Q: The target is a DUF6985 domain-containing protein from Bacteroidota.

Target sequence: MEIESKIVGRLKPSEFDADFYTSEPFEIPYFDNIKMKIGFVEAKHGPYLEQADKTLRAFLSLNAVNRIQDSERVYKYYHETLKHGYTKPLTVKTSSEIWNHVSPGEIIIDWNEHGEFYLCVSCGCDWEEEHGLQLVFKDGETLTRASGHDGHYTD

Starting nanobody, numbered sequentially: EVQLLESGGGEVQPGGSLRLSCAASGFPVSRYIMSWYRQAPGKQREWVSTIFPDGGTYYAESVKGRFTISRDNAKNTLYLQMSSLRAEDTAVYYCAKFNREASIFAPESYSWGQGTLVTVKP

A model of the two together, with the target as the first chain:
Amino acid sequence: MEIESKIVGRLKPSEFDADFYTSEPFEIPYFDNIKMKIGFVEAKHGPYLEQADKTLRAFLSLNAVNRIQDSERVYKYYHETLKHGYTKPLTVKTSSEIWNHVSPGEIIIDWNEHGEFYLCVSCGCDWEEEHGLQLVFKDGETLTRASGHDGHYTD
Amino acid sequence: EVQLLESGGGEVQPGGSLRLSCAASGFPVSRYIMSWYRQAPGKQREWVSTIFPDGGTYYAESVKGRFTISRDNAKNTLYLQMSSLRAEDTAVYYCAKFNREASIFAPESYSWGQGTLVTVKP
Repeated sequence: MEIESKIVGRLKPSEFDADFYTSEPFEIPYFDNIKMKIGFVEAKHGPYLEQADKTLRAFLSLNAVNRIQDSERVYKYYHETLKHGYTKPLTVKTSSEIWNHVSPGEIIIDWNEHGEFYLCVSCGCDWEEEHGLQLVFKDGETLTRASGHDGHYTD
Repeated sequence: EVQLLESGGGEVQPGGSLRLSCAASGFPVSRYIMSWYRQAPGKQREWVSTIFPDGGTYYAESVKGRFTISRDNAKNTLYLQMSSLRAEDTAVYYCAKFNREASIFAPESYSWGQGTLVTVKP
């Protein structure tokens, strides 16, 4: 049986995990419509896929206005990194300019035993080469965590 | 300590009905994704139905319209109402609690009951 998202169409299985499926690159309004692949961690799970599509639909309704409103969380992570002396200062005039130093990479939609869904964006960033930047959107709609890549969706 | 005890299985004629129960202890069924799975002789365990904490319900295509998942939070019990039963529904039915931390590397697992046998006569 082919696995298909109602939002992004046909999904292809990962070579490394039989349950992990990815989309073709898809336009992401939050990042000015650049194309990004979207990973579905439990695509064969009947209840997962329907809820993952709802999560994705919510994220696709966000745009650059939302990203600018989210700037303070990303800037706070940068500032904490700078305070500990682990990075060099960036030239940013406002917190929103922090996005000039972020390189969006992959999107992954995950869930937990309570039925809570998280959309995670793995990014590179200019201030933390080793740990990068992980953005977590609760239900795909609210940025609730901006941190280095630690693999966790909540504190 | 998580425990799941299924009951309600038995023999039934085609077209008949049964209601399966799963008494849970050690956790509140209302807070977790709960499912029914089944396993016919010589086959892999297959998903049947799931209920989410918010009350949303999901069904495998083979049982949609014939089976209803529900729960009673006061009794901490999960149910599967089965109707229009067919020979291919013959299986051991398992209640399952989904276990998953929200982490990229977290293992996925289920806590299972011991199962209850449903036999639909030819």

A: The structures and the effects of substitutions are all computed from models of the binding interface, not measured.

Q: What does Glu108→Pro, in the nanobody's CDR3, do?

A: It is a predicted gain, and this mutant becomes the working design. Glu108 sits near the target's Asp19 and Glu42, which share its negative charge. Proline is uncharged and rests against Glu42, so relief of that repulsion is a likely reason.

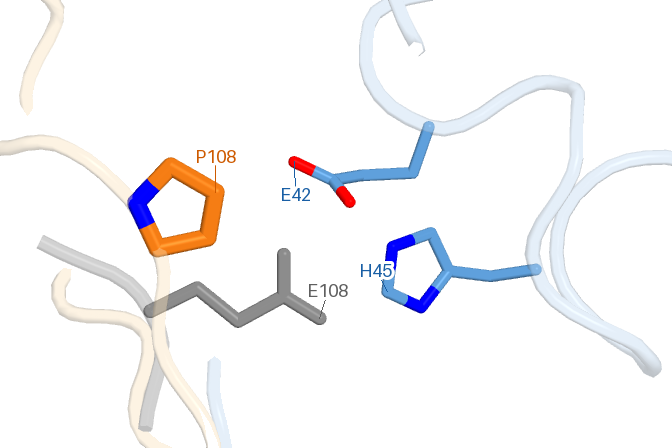
Glu108→Pro, with the old side chain in gray, the new one in orange, and target residues Glu42 and His45 in blue. Each close-up shows one of several predicted models, with close polar atoms joined by dashes; the text counts only contacts that most of the models share.

Q: And Tyr110→Asp, further along CDR3?

A: Predicted binding is much weaker. Tyr110 only grazes the target's His45, and aspartate has no stable contact, although the binder's Arg100 gains a salt bridge to target Glu42. So small a lost contact hardly explains the result. Adding negative charge near an acidic surface may contribute.

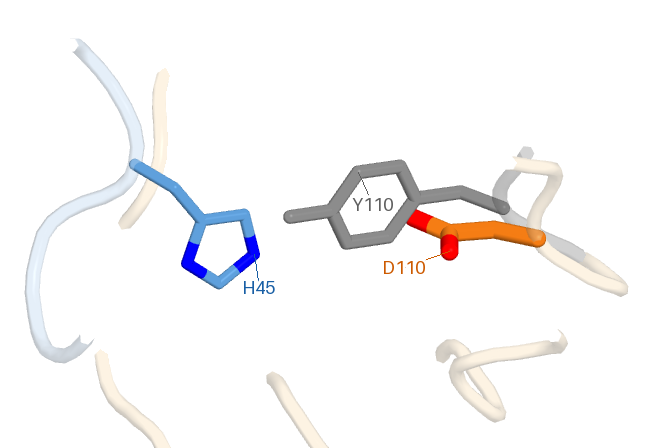
Tyr110→Asp beside the target's His45.

Q: How does Arg100→Ala, also in CDR3, fare?

A: The calculation strongly disfavors it. Arg100 forms a salt bridge with the target's Asp110, lies against Trp111 and Asn112, and hydrogen-bonds through its backbone to Glu113. With alanine, the nanobody cannot be placed reliably, which suggests that the long, positive side chain is an anchor.

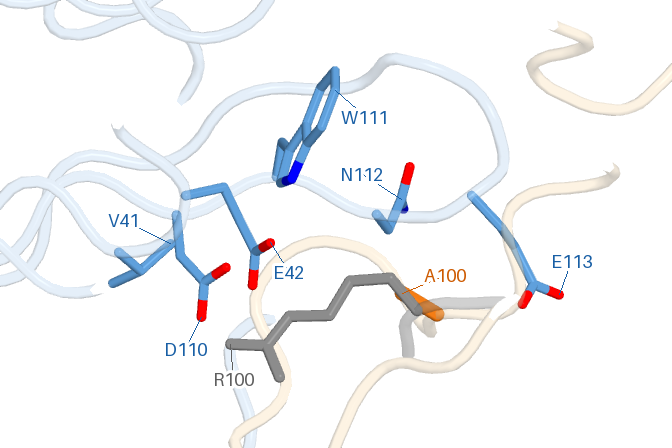
Arg100→Ala laid onto the earlier design's pose, with target residues including Glu42, Asp110 and Trp111.

Q: What about Arg31→Ser/Arg100→Lys, in CDR1 and CDR3?

A: The pair is computed to be favorable, and both substitutions join Pro108 in the working design. Ser31 keeps the backbone hydrogen bond to the target's His114. Lys100 keeps arginine's contacts, including the salt bridge to target Asp110, while the binder's Ala102 loses touch with target Tyr153. These contacts don't explain the gain, and this mutant alone cannot assign it to either substitution.

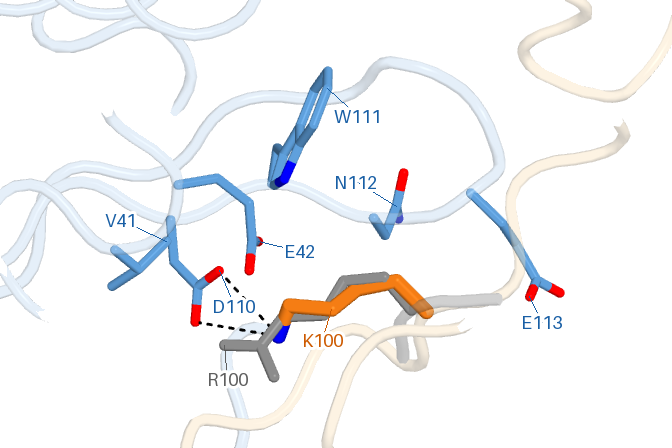
Arg100→Lys among target residues Val41, Glu42 and Asp110 through Glu113.

Q: What happens with Tyr58→His/Lys100→Glu, in CDR2 and CDR3?

A: There is a large predicted loss, with no trustworthy binding geometry. In the working design, Tyr58 lies against the target's Pro47, Glu50 and Gln51 and hydrogen-bonds to Gln51. Glutamate at binder position 100 would face target Asp110 with a like charge. That is a plausible cause, but the two substitutions are not separated here.

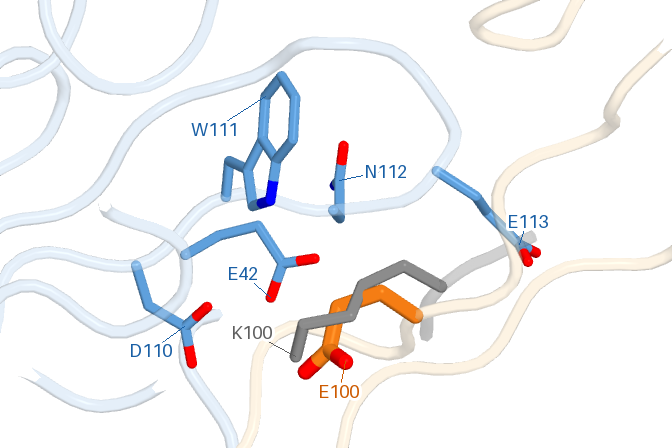
Lys100→Glu with the target's Glu42 and Asp110 through Glu113.

Q: Does Tyr32→Phe in CDR1 change anything?

A: Predicted binding is about the same, so Tyr32 stays. Either ring sits against the target's Glu113 and His114, suggesting that the hydroxyl adds little. The binder's Ala102 picks up contacts with target Tyr118 and Tyr153, without evident benefit.

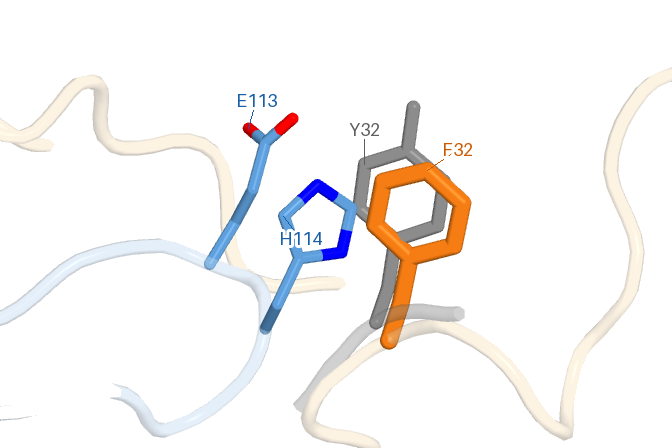
Tyr32→Phe next to target residues Glu113 and His114.

Q: How about Phe52→Val in CDR2?

A: It is disfavored by the calculation. The phenylalanine ring spans the target's Pro47, Gln51, Trp111, Gly115 and Phe117, whereas valine just brushes Gln51. The binder's Tyr58 also loses its hydrogen bond to that glutamine. Valine is probably too short to fill this largely nonpolar patch, and new contacts between binder Ala102 and target Tyr153 do not make up for it.

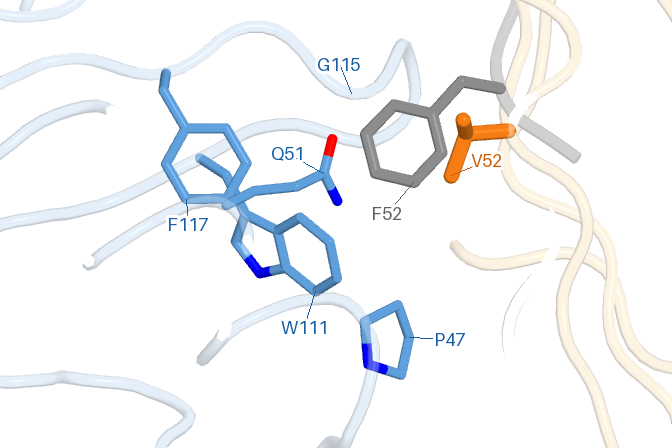
Phe52→Val amid the target's Pro47, Gln51, Trp111, Gly115 and Phe117.

Q: And Phe98→Tyr in CDR3?

A: Predicted binding is weaker. Tyrosine keeps the ring's contacts with the target's Trp111, Asn112 and Glu113 and adds hydrogen bonds to Glu42 and Trp111, but the binder's Lys100 no longer leans on that tryptophan. The new bonds may not repay the cost of burying a hydroxyl and disturbing a neighbor.

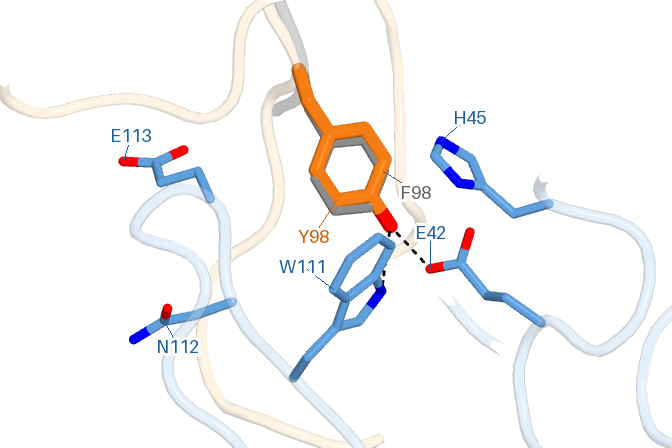
Phe98→Tyr with target residues Glu42, His45 and Trp111 through Glu113.

Q: What comes of Tyr58→Phe/Lys100→Arg?

A: This mutant is computed to be unfavorable. Phe58 covers the same target residues as tyrosine but has no hydroxyl to bond with Gln51. Arg100 reproduces lysine's contacts, and binder Ala102 gains one with target Tyr153. The missing hydrogen bond could matter, but so could the arginine.

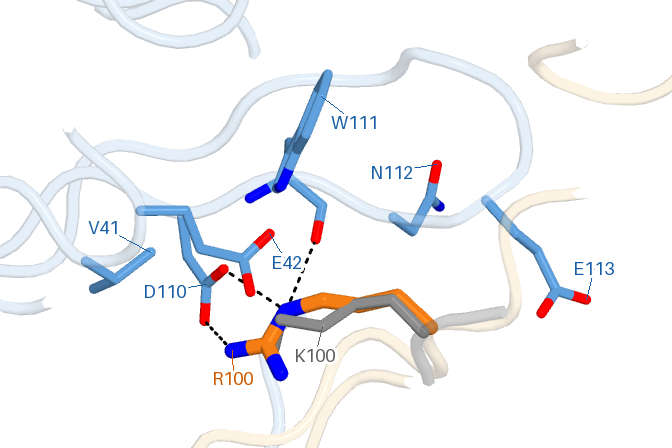
Lys100→Arg near the target's Val41, Glu42 and Asp110 through Glu113.

Q: What does Ile104→Pro do in CDR3?

A: Predicted binding is stronger, and Pro104 enters the working design. Isoleucine touches the target's Gly151 and Tyr153 and makes backbone hydrogen bonds to them. Proline gives up those bonds but lies along Gly151, His152 and Tyr153. Elsewhere, binder Phe105 leaves target Gly151, and binder Lys100 gains a salt bridge to target Glu42. Because proline restricts the backbone, it may hold the loop in a shape that suits this surface.

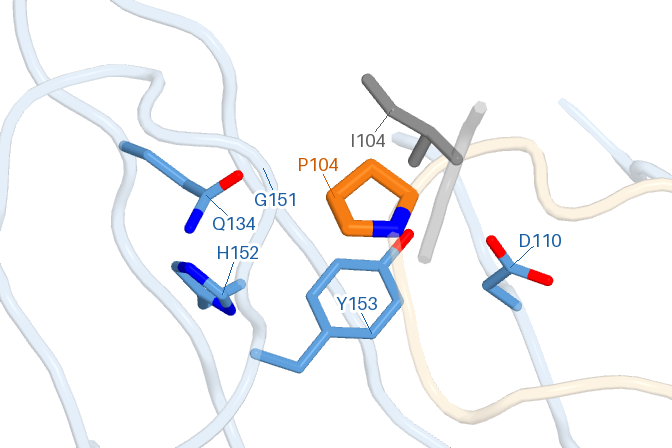
Ile104→Pro with target residues Asp110, Gln134 and Gly151 through Tyr153.

Q: And Ser31→Thr in CDR1?

A: The calculation finds essentially no change, and Ser31 is kept. Threonine, like serine and arginine, hydrogen-bonds to the target's His114 through its backbone, a contact that seems to need no particular side chain.

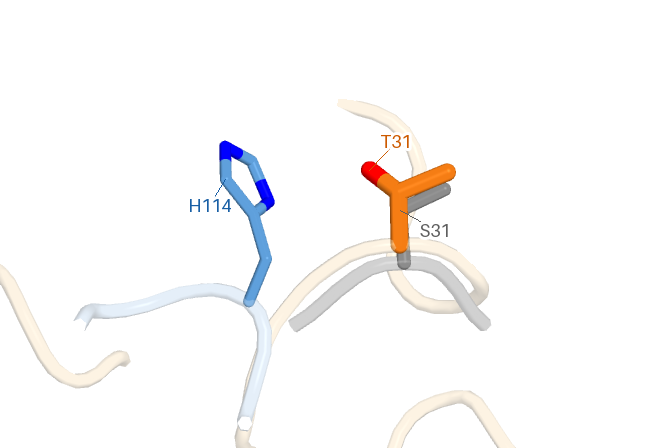
Ser31→Thr beside the target's His114.

Q: How does Lys100→Arg fare by itself?

A: It brings a large predicted loss. Arginine keeps the salt bridges to the target's Glu42 and Asp110 and even adds a hydrogen bond to the backbone of Trp111. The surroundings shift, however: the binder's Ile33 and Ala102 gain contacts, while its Phe52 loses target Phe117 and its Pro104 loses target His152. The bulkier guanidinium group may fit at the expense of packing elsewhere. This also suggests that lysine contributes to the gain from Arg31→Ser/Arg100→Lys.

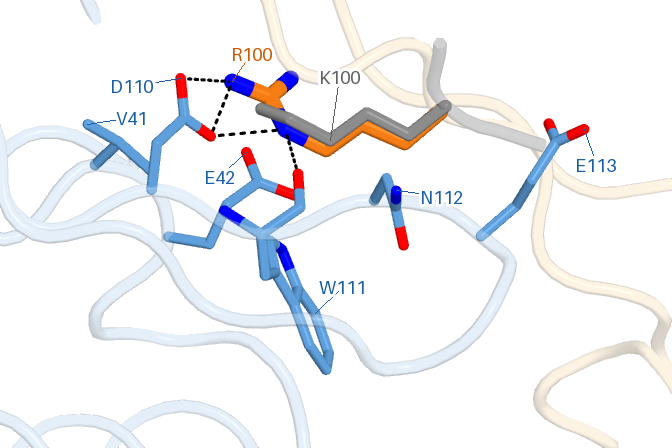
Lys100→Arg with target residues including Glu42, Asp110 and Trp111.

Q: What about Tyr58→His alone?

A: It is computed to be roughly neutral, so Tyr58 remains. Histidine still meets the target's Pro47 and Gln51, but loses the Glu50 contact and the hydrogen bond to Gln51. That bond therefore looks dispensable. This points to position 100 as the main trouble in both double mutants involving Tyr58, though those lack Pro104.

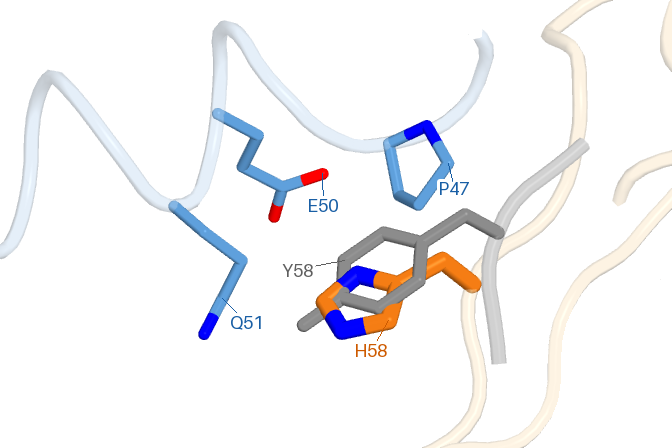
Tyr58→His against the target's Pro47, Glu50 and Gln51.

Q: What is the effect of Phe98→His?

A: It is strongly disfavored by the calculation. His98 hydrogen-bonds to the target's Glu42, as the binder's Tyr110 now does, but loses contact with target Asn112. Binder Lys100 gives up its salt bridge to Glu42, and binder Phe52 parts from target Phe117. As with tyrosine at position 98, a more polar ring appears to gain hydrogen bonding while unsettling its neighbors.

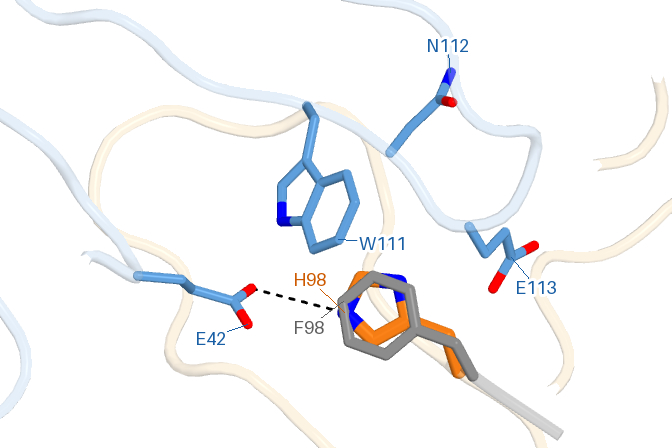
Phe98→His among target residues Glu42, Trp111, Asn112 and Glu113.

Q: And Pro53→Glu in CDR2?

A: That is a predicted loss. Proline sits against the target's His114, which glutamate scarcely reaches, and binder Phe52 again loses target Phe117. Proline may help position the neighboring ring, and another negative charge is probably a poor match for this acidic target.

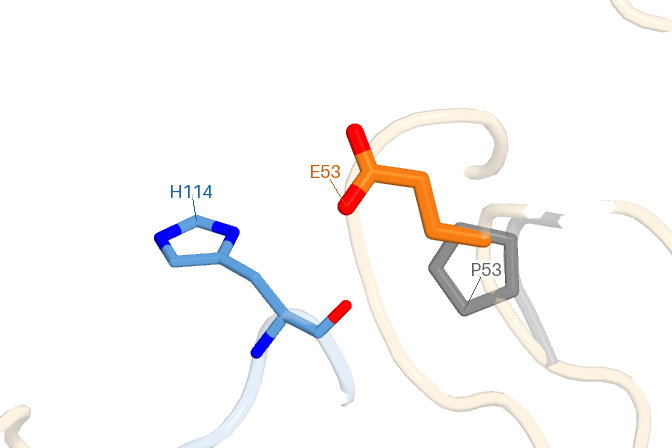
Pro53→Glu next to the target's His114.

Q: How does Pro28→Thr/Lys100→Arg, in CDR1 and CDR3, compare?

A: Predicted binding is far weaker. Neither residue at position 28 makes a lasting contact with the target. Arg100 keeps the salt bridges, but the binder's Phe52, Phe98 and Pro104 lose target Phe117, Asn112 and His152, respectively. This resembles Lys100→Arg alone, which could account for the loss without any effect from Thr28.

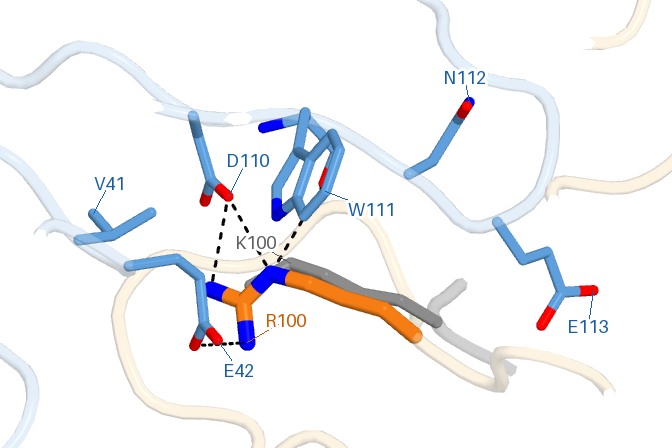
Lys100→Arg surrounded by target residues Val41, Glu42 and Asp110 through Glu113.

Q: What happens with Lys100→Asp?

A: It is computed to be highly unfavorable, and the model settles on no dependable arrangement. Lysine bridges the target's Glu42 and Asp110. Aspartate is shorter and negative, so it would be expected to repel both.

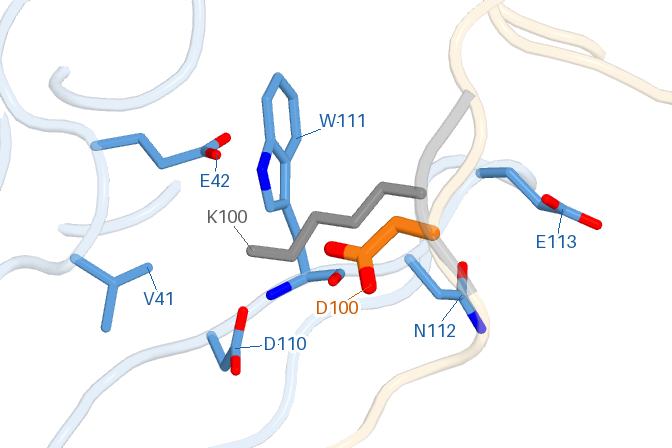
Lys100→Asp with target residues including Glu42 and Asp110.

Q: And Lys100→Leu?

A: The predicted loss is large, and the nanobody's placement is again uncertain. Leucine offers hydrocarbon that might replace lysine's packing against the target's Trp111 and Asn112, but it cannot form salt bridges. Together with alanine, it suggests that avoiding repulsion is not enough and that this site needs a positive charge.

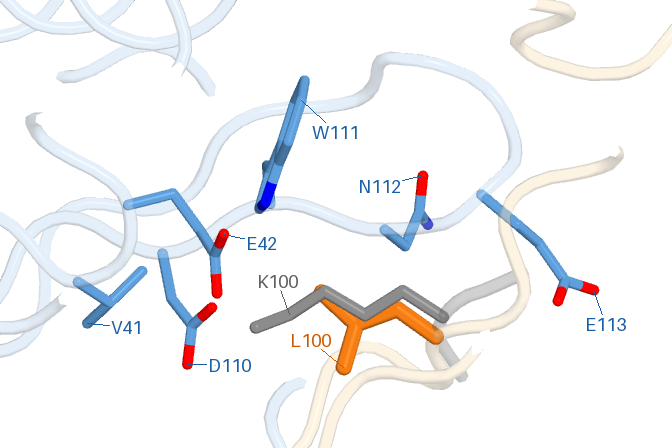
Lys100→Leu near the target's Val41, Glu42 and Asp110 through Glu113.

Q: Which design ranks highest overall?

A: The one carrying Arg31→Ser/Arg100→Lys/Ile104→Pro/Glu108→Pro. Its predicted binding is much stronger than that of the starting nanobody, and its interface is modelled with confidence.

Its sequence: EVQLLESGGGEVQPGGSLRLSCAASGFPVSSYIMSWYRQAPGKQREWVSTIFPDGGTYYAESVKGRFTISRDNAKNTLYLQMSSLRAEDTAVYYCAKFNKEASPFAPPSYSWGQGTLVTVKP

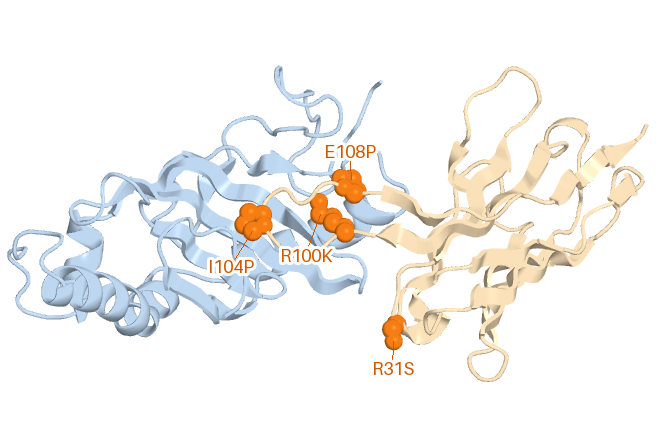
The whole final complex, with the target in pale blue, the binder in pale orange, and side chains that differ from the start as orange spheres.

Q: What does this target want from a binder?

A: Above all, the predictions favor lysine at binder position 100, pairing with the target's Glu42 and Asp110. Charge and shape both seem to count, since alanine, leucine, aspartate and even arginine fare far worse.

Around the target's Trp111, they favor large nonpolar rings, the binder's Phe52 and Phe98. They also favor proline at binder positions 53, 104 and 108, against target His114, Gly151 through Tyr153, and Glu42, respectively, and keeping binder Tyr110 beside target His45. There is more freedom at positions 31, 32 and 58, which accept threonine, phenylalanine and histidine in that order.

The predictions argue against acidic residues at binder positions 53, 100, 108 and 110, a small side chain at 52, and polar rings at 98, where added hydrogen bonds come with lost contacts nearby.